Side-chain swaps in a nanobody against the UPF0235 protein DCQ77_11960

The target is DCQ77_11960, a UPF0235 family protein from Betaproteobacteria, or possibly one domain of it. The site combines the edge of a strand near its N-terminus with a helix near its C-terminus.

Target sequence: MQFEPEQARILLYVQPGASSSEIVGLHDGALKLRVAAAAVDGKANTMVCHLIADAFALPRRCVKITVGAKSRRKTIIITPLDGEAAQKLEEMGKRYDKSS

Starting nanobody: QVQLQESGGGLVQAGGSLRLSCAASGHTSSIYAMGWFRQAPGKEREFVGAILLYGDFTSYADSVKDRFTISRDNAKNTVYLEMNNLKPEDTAVYYCAASASVIFIPSRQGTYNYWGQGTQVTVSS

Backbone model:
Amino acid sequence: MQFEPEQARILLYVQPGASSSEIVGLHDGALKLRVAAAAVDGKANTMVCHLIADAFALPRRCVKITVGAKSRRKTIIITPLDGEAAQKLEEMGKRYDKSS
Amino acid sequence: QVQLQESGGGLVQAGGSLRLSCAASGHTSSIYAMGWFRQAPGKEREFVGAILLYGDFTSYADSVKDRFTISRDNAKNTVYLEMNNLKPEDTAVYYCAASASVIFIPSRQGTYNYWGQGTQVTVSS
């Protein structure tokens, strides 16, 4: 019996240079983050991945930026993703995606 | 608002093939993925497969991986499900779904925001 990995994709809008790092809510169809790093790509991107991993209780190694490393709009891929983690992410996504 | 309309369902003999279509209309620029789910009588709706509308990514349930193919025609805002070597256990209502969610997991219904009305596929032995 073998567990098949899944992957999640998260659309982000990242605001650097904040006083603290936190998930703020939605911004134009993306999950808005504030990060306490200067606008230098390397440090902000590292803080983004760590913030996402820690917020969703995921191993940091499984969270990577796949699109938009030099942009405020970024796409994160999370893989591998077991069923428990996938269910938790789905539930959290519903909280952010309220449209009605 | 995005509206999804499935078509192409019907009755087919085991071993046969069928192609489903799902046309998206409305605010289609807001969606970036589409998928197919199915529900047999008395069972929960289950994942069949998904495709990103931008980029080169598809995902399939293991039970259909070698038999079903998802493709898209962005000019027509349409996604297709080509089903080959159909089996009686493939009998279900097939639903098209689309995602504009900030978190997208292909196999998870809760990451899809729009759903079609479903089209019946019946595979006879």
């Amino acid at each position: 019996m073998q567990f098949e990995p899944e992957q999640a994709r998260i659309l982000l809008y990242v605001q650097p240079g904040a006083s603290s790092s936190e998930i703020v809510g939605l911004h134009d169809g993306a999950l808005k983050l504030r990060v306490a790093a200067a606008a230098v790509d390397g440090k902000a991107n590292t803080m983004v991945c760590h913030l996402i991993a820690d917020a969703f209780a995921l191993p940091r190694r499984c969270v990577k930026i796949t699109v938009g490393a030099k942009s405020r709009r970024k796409t994160i891929i999370i893989t591998p993703l077991d069923g428990e983690a996938a269910q938790k992410l789905e539930e959290m996504g519903k909280r952010y995606d309220k449209s009605s | 608002q995005v509206q999804l309309q499935e078509s192409g369902g019907g009755l087919v003999q085991a071993g046969g093939s069928l192609r489903l279509s799902c046309a998206a209309s409305g605010h289609t620029s807001s969606i970036y993925a589409m998928g197919w789910f199915r529900q047999a009588p008395g069972k929960e709706r289950e994942f069949v497969g998904a495709i990103l509308l931008y980029g080169d990514f598809t995902s399939y349930a293991d039970s259909v991986k070698d038999r079903f193919t998802i493709s898209r025609d962005n000019a027509k805002n349409t996604v297709y499900l080509e089903m080959n070597n159909l089996k009686p256990e493939d009998t279900a209502v097939y639903y098209c779904a689309a995602s504009a969610s900030v978190i997208f997991i292909p196999s998870r219904q809760g990451t899809y925001n729009y759903w079609g009305q479903g089209t019946q596929v019946t595979v006879s032995s």

Residues are numbered sequentially along each chain, not by an antibody scheme. All structures are models, and every statement about binding comes from a computed assessment of the interface, not a measurement.

At the start, the binder's CDR3 makes most of the contacts. Its Val102 and Phe104 pair through their backbones with target Leu11 and Arg9, its Ile103 lies against target Ile10, Leu89 and Gly93, and its Arg108 forms a salt bridge with target Glu90. Each step applies swaps to the current lead, initially this design, and is compared with it.

The first step, I103P/R108K in CDR3, ranks far worse. The variant has no reliable modelled pose, so its contacts cannot be read. Proline removes a backbone NH and constrains the loop, while lysine keeps arginine's charge with fewer hydrogen-bond donors. Either could be responsible.

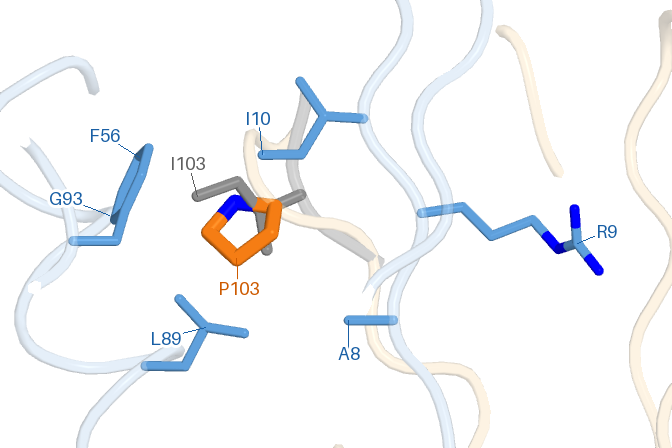
I103P beside target Ile10, Leu89 and Gly93, with the old side chain gray, the new one orange and target residues blue. The close-ups each come from a single predicted structure, whose polar contacts are dashed; the discussion ignores those that don't recur across predictions.

S101R/I103P is predicted to weaken binding greatly. Binder Arg101 turns serine's hydrogen bond to target Asp97 into a salt bridge, and Pro103 still touches target Ile10 and Leu89. However, the pose shifts and binder Val102 loses its backbone pairing with target Leu11, which suggests that proline disturbs the strand-like geometry of CDR3.

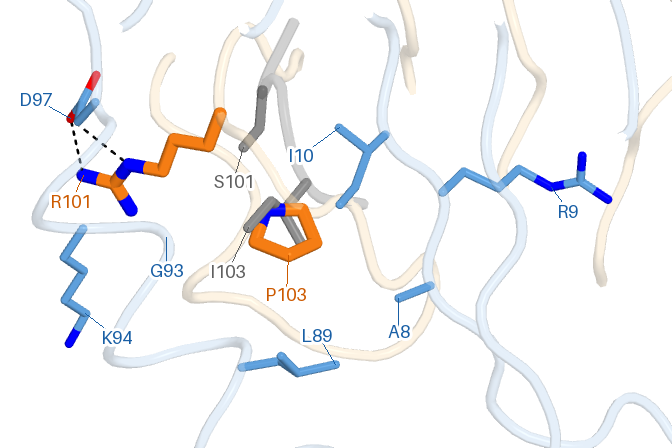
I103P and S101R with target Ile10, Leu89, Gly93 and Asp97.

With V102Q/N113Y, predicted binding is reduced. Binder Gln102 keeps the pairing with target Leu11 but loses the backbone hydrogen bond to target Asp97, and it places a polar amide against target Leu26 and Ala30, probably a poor match. Binder Tyr113 hydrogen-bonds to Asp97, which asparagine only grazed, but the pair is still a net loss.

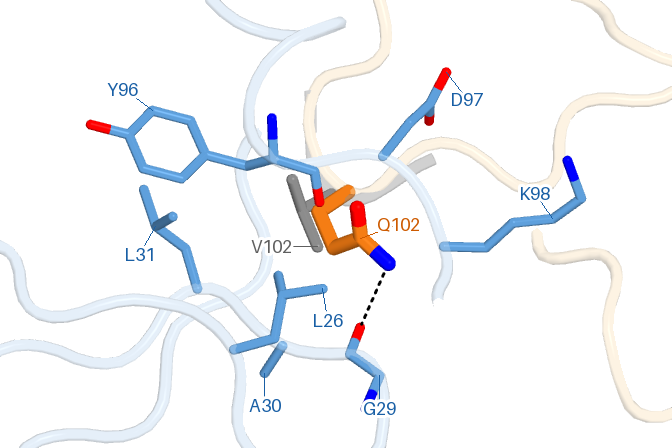
V102Q among target Leu26, Gly29, Ala30 and Leu31.

F104I/R108N has a strongly negative predicted effect. Binder Ile104 preserves the backbone pairing with target Arg9. The shorter, neutral Asn108 hydrogen-bonds to target Glu90 but gives up the salt bridge and the contacts with target Gly83, Ala86 and Gln87. Binder Gly110 and Thr111 also leave Glu90, so a looser hold on the helix is a plausible cause.

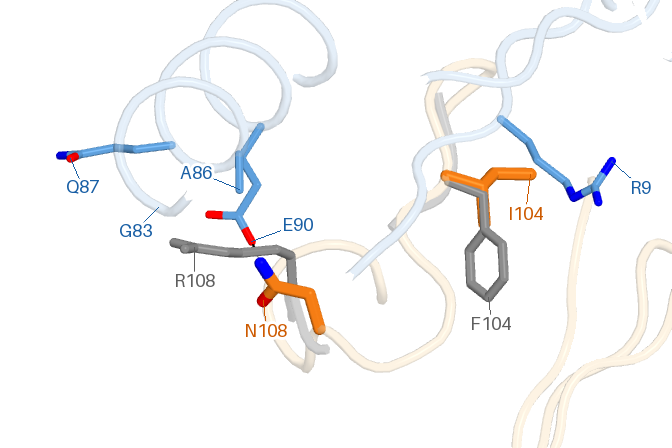
R108N and F104I with target Arg9, Ala86, Gln87 and Glu90.

Predicted affinity is higher with A100T/S101Q, which becomes the current lead. Binder Ala100 made no lasting contact, whereas threonine hydrogen-bonds to target Asp97 and Ser99 and pairs its backbone with target Lys98. Binder Gln101 trades serine's bond to Asp97 for contact with target Gly93, and binder Val102 now also pairs with target Tyr96. The gain probably comes from securing the segment after the helix, though the swaps are not tested separately.

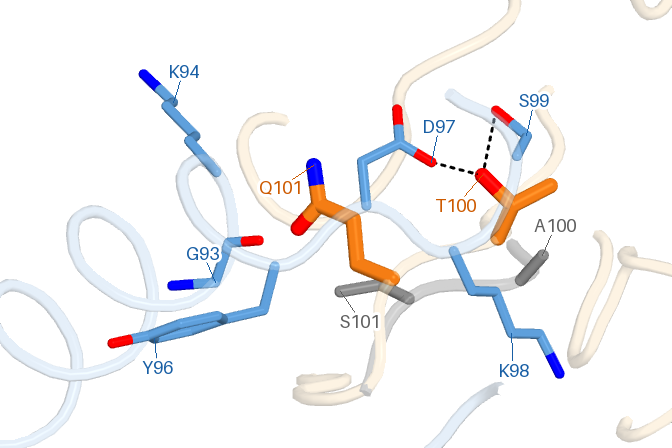
S101Q and A100T with target Gly93, Asp97, Lys98 and Ser99.

For F57Y/I103R, predicted binding is sharply reduced, and no dependable pose emerges. In the lead, CDR2 residue Phe57 touches target Arg9, and binder Ile103 sits among target Ile10, Leu89, Met92 and Gly93. Burying a charge in that nonpolar pocket is a likelier problem than adding a hydroxyl to Phe57.

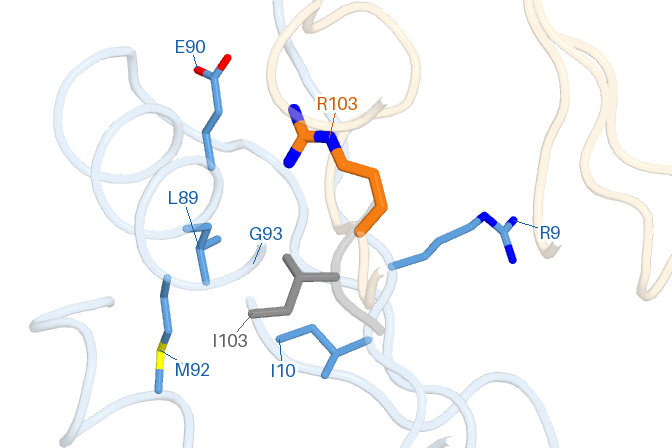
I103R, laid onto the earlier design's pose, with target Ile10, Leu89, Met92 and Gly93.

R108Y/Y114F ranks worse. Binder Tyr108 still lies along the helix but cannot form the salt bridges that arginine makes in the lead with target Glu6 and Glu90. Binder Phe114 lacks the hydroxyl of Tyr114, and the hydrogen bond to target Ser99 disappears. Both polar losses may contribute.

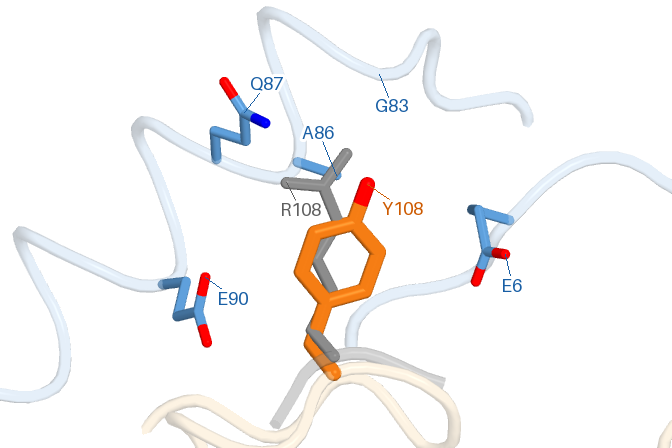
R108Y with target Glu6, Ala86, Gln87 and Glu90.

The predicted effect of R108L/G110A is negative. Binder Leu108 touches target Gln87 and Glu90 but forms no salt bridge, and binder Ala110 merely rests against Glu90, where glycine made a backbone hydrogen bond. The pose shifts, and binder Thr100 loses its bond to target Asp97. Nonpolar contact seems a poor substitute beside these acidic residues.

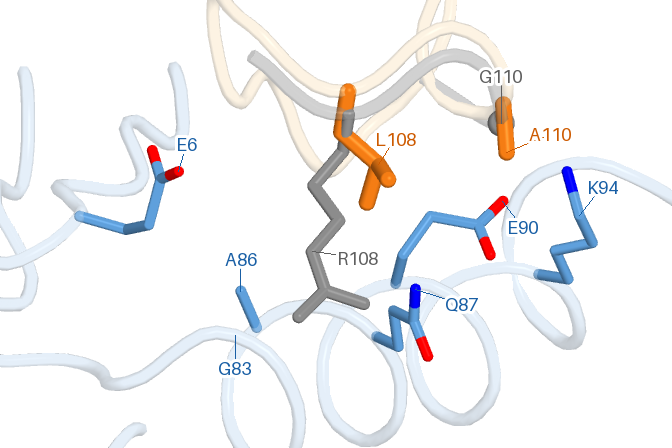
R108L and G110A with target Glu6, Gln87 and Glu90.

N113H, alone in CDR3, gives much lower predicted affinity. Histidine keeps the hydrogen bond that asparagine now makes to target Asp97 and lies more closely against that residue. Elsewhere, binder Ile103 loses target Met92 and binder Ile105 loses target Leu81, while other contacts form. These modest changes do not explain so large a drop.

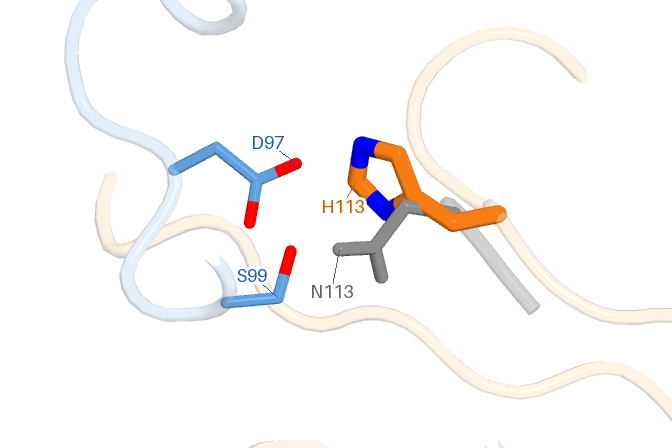
N113H with target Asp97 and Ser99.

G55E in CDR2 is predicted to strengthen binding and is carried forward. Glycine had no stable contact, while glutamate forms a salt bridge with target Arg9, whose backbone CDR3 already holds. Binder Phe47, Phe57 and Thr58 also pick up target Phe3 and Pro5. The gain belongs to this single swap, most likely through charge complementarity.

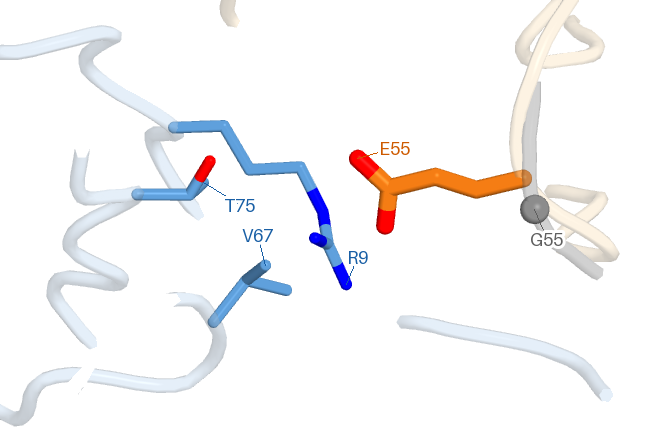
G55E with target Arg9, Val67 and Thr75.

Y32L/F104W lowers predicted affinity. In CDR1, Leu32 touches target Leu11 as tyrosine did. Binder Trp104 keeps the backbone pairing with target Arg9 and adds packing against it, but the recently gained contacts with target Phe3 and Pro5 vanish. The larger ring may crowd that area, although the contacts do not settle the cause.

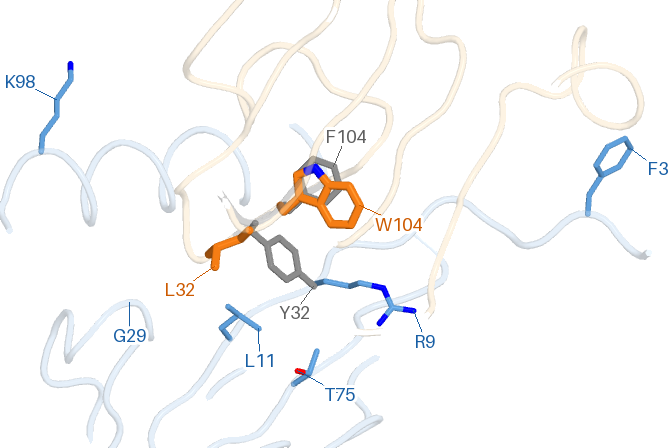
F104W and Y32L with target Phe3, Arg9 and Leu11.

S59H/I103W ranks far below the current lead. Binder His59 loses serine's hydrogen bond to the backbone of target Phe3 and only brushes target Gln7. Binder Trp103 loses target Met92 but reaches target Leu31, Phe56 and Tyr96. Touching more residues need not mean a better fit, and the indole may be too bulky for the pocket.

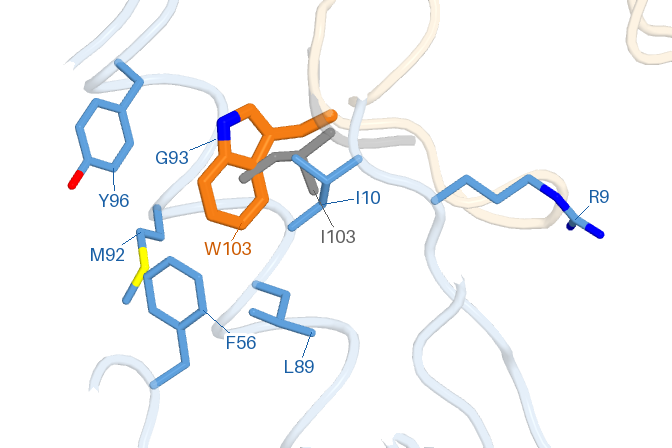
I103W among target Ile10, Phe56, Leu89, Met92 and Tyr96.

Predicted binding is improved by Y32E/I105V, and both swaps join the lead. Binder Glu32 retains contact with target Leu11 and adds a salt bridge to target Lys98. The smaller Val105 rests on target Leu89 instead of target Glu6, Ala8, Leu81 and Ala86. The new charge pair is a plausible source of the gain, but it is not isolated. The contacts with target Phe3 and Pro5 disappear here too, so they seem dispensable.

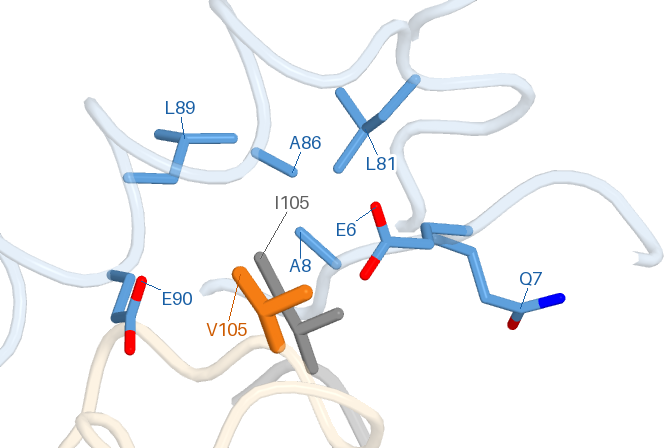
I105V with target Glu6, Ala8, Leu81, Ala86 and Leu89.

For E55T/V102S, the predicted effect is large and negative. Binder Thr55 loses the salt bridge to target Arg9 and scarcely reaches target Thr75. Binder Ser102 keeps its backbone pairing with target Leu11 and Tyr96 but loses most of valine's nonpolar contacts, including those with target Leu26 and Leu31. Backbone bonds alone appear unable to make up for the lost charge and packing.

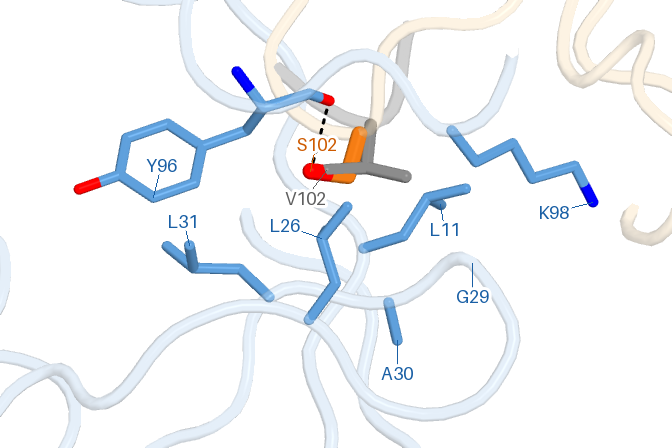
V102S with target Leu11, Leu26, Ala30, Leu31 and Tyr96.

V102Y/I103Y is predicted to weaken binding severely. Binder Tyr102 extends to target Ile10 and Gly93 and loses the pairing with target Tyr96. Binder Tyr103 leaves target Ile10 and Leu89 for the polar Glu90, Lys94 and Asp97, and binder Glu32 and Thr100 lose their bonds to target Lys98. The pocket probably cannot hold both rings in the original arrangement.

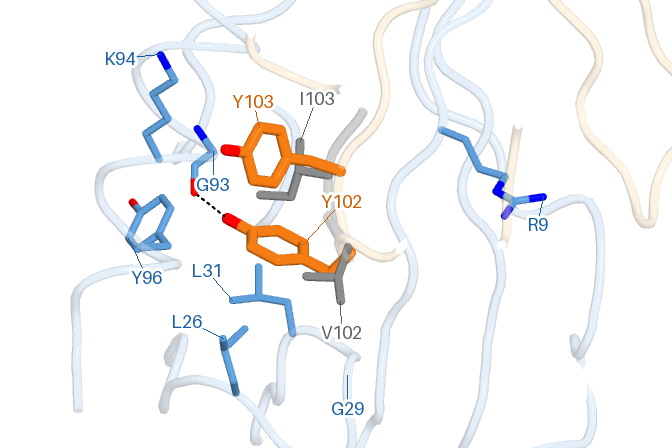
V102Y and I103Y with target Leu26, Leu31, Gly93, Lys94 and Tyr96.

With E32Q/R108V, predicted affinity is far lower. Neutral Gln32 in the binder loses the salt bridge to target Lys98. Binder Val108 stays against the helix but lacks arginine's bridges to target Glu6 and Glu90 and its hydrogen bond to the Gly83 backbone. Removing charge pairs on both sides of the site probably explains the drop.

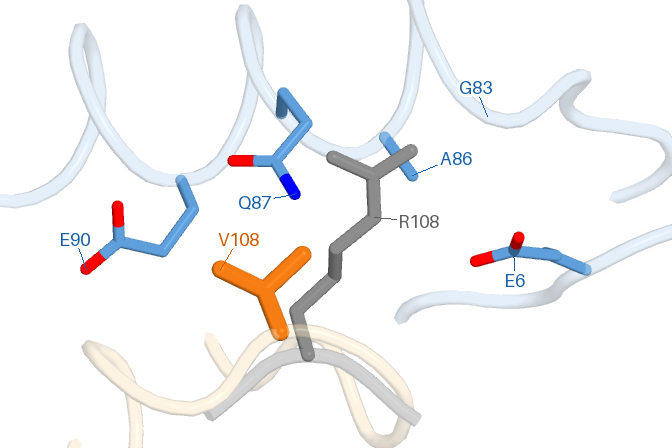
R108V with target Glu6, Gly83, Ala86 and Glu90.

The best design overall carries Y32E/G55E/A100T/S101Q/I105V. It ranks far better than the start, and its interface is predicted with confidence.

Final nanobody: QVQLQESGGGLVQAGGSLRLSCAASGHTSSIEAMGWFRQAPGKEREFVGAILLYEDFTSYADSVKDRFTISRDNAKNTVYLEMNNLKPEDTAVYYCAASTQVIFVPSRQGTYNYWGQGTQVTVSS

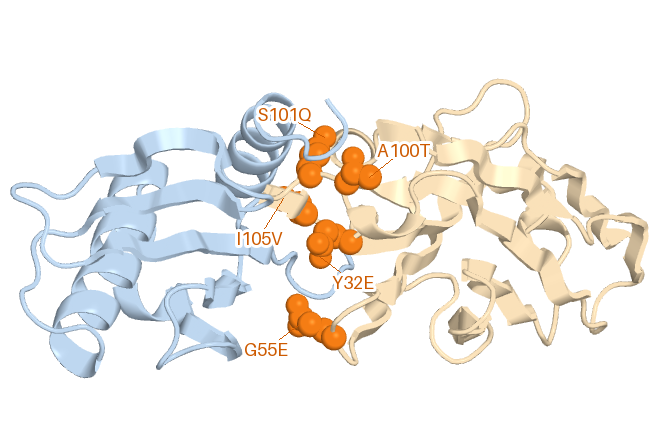
The whole final complex, with the target pale blue, the binder pale orange and side chains that differ from the start as orange spheres.

Against this target, the predictions favor a CDR3 that pairs its backbone with the strand at target Arg9 and Leu11 and with the segment from target Tyr96 to Lys98. At its center they favor medium-sized, branched, nonpolar side chains: binder Val102 against target Leu26, Ala30 and Leu31, and binder Ile103 against target Ile10 and Leu89. Phe104 and Val105 complete that stretch of the binder.

Around this core, the predictions favor complementary charges, with binder Glu55 facing target Arg9, binder Glu32 facing target Lys98, and binder Arg108 between target Glu6 and Glu90. Binder Thr100, Asn113 and Tyr114 supply hydrogen bonds to target Asp97 and Ser99, with Gln101 alongside. The changes to avoid in the binder are polar or bulky residues at 102; proline, charge or large rings at 103; replacement of Arg108; and histidine at 113. Only G55E and N113H are tested alone, so the other preferences are inferred from paired swaps.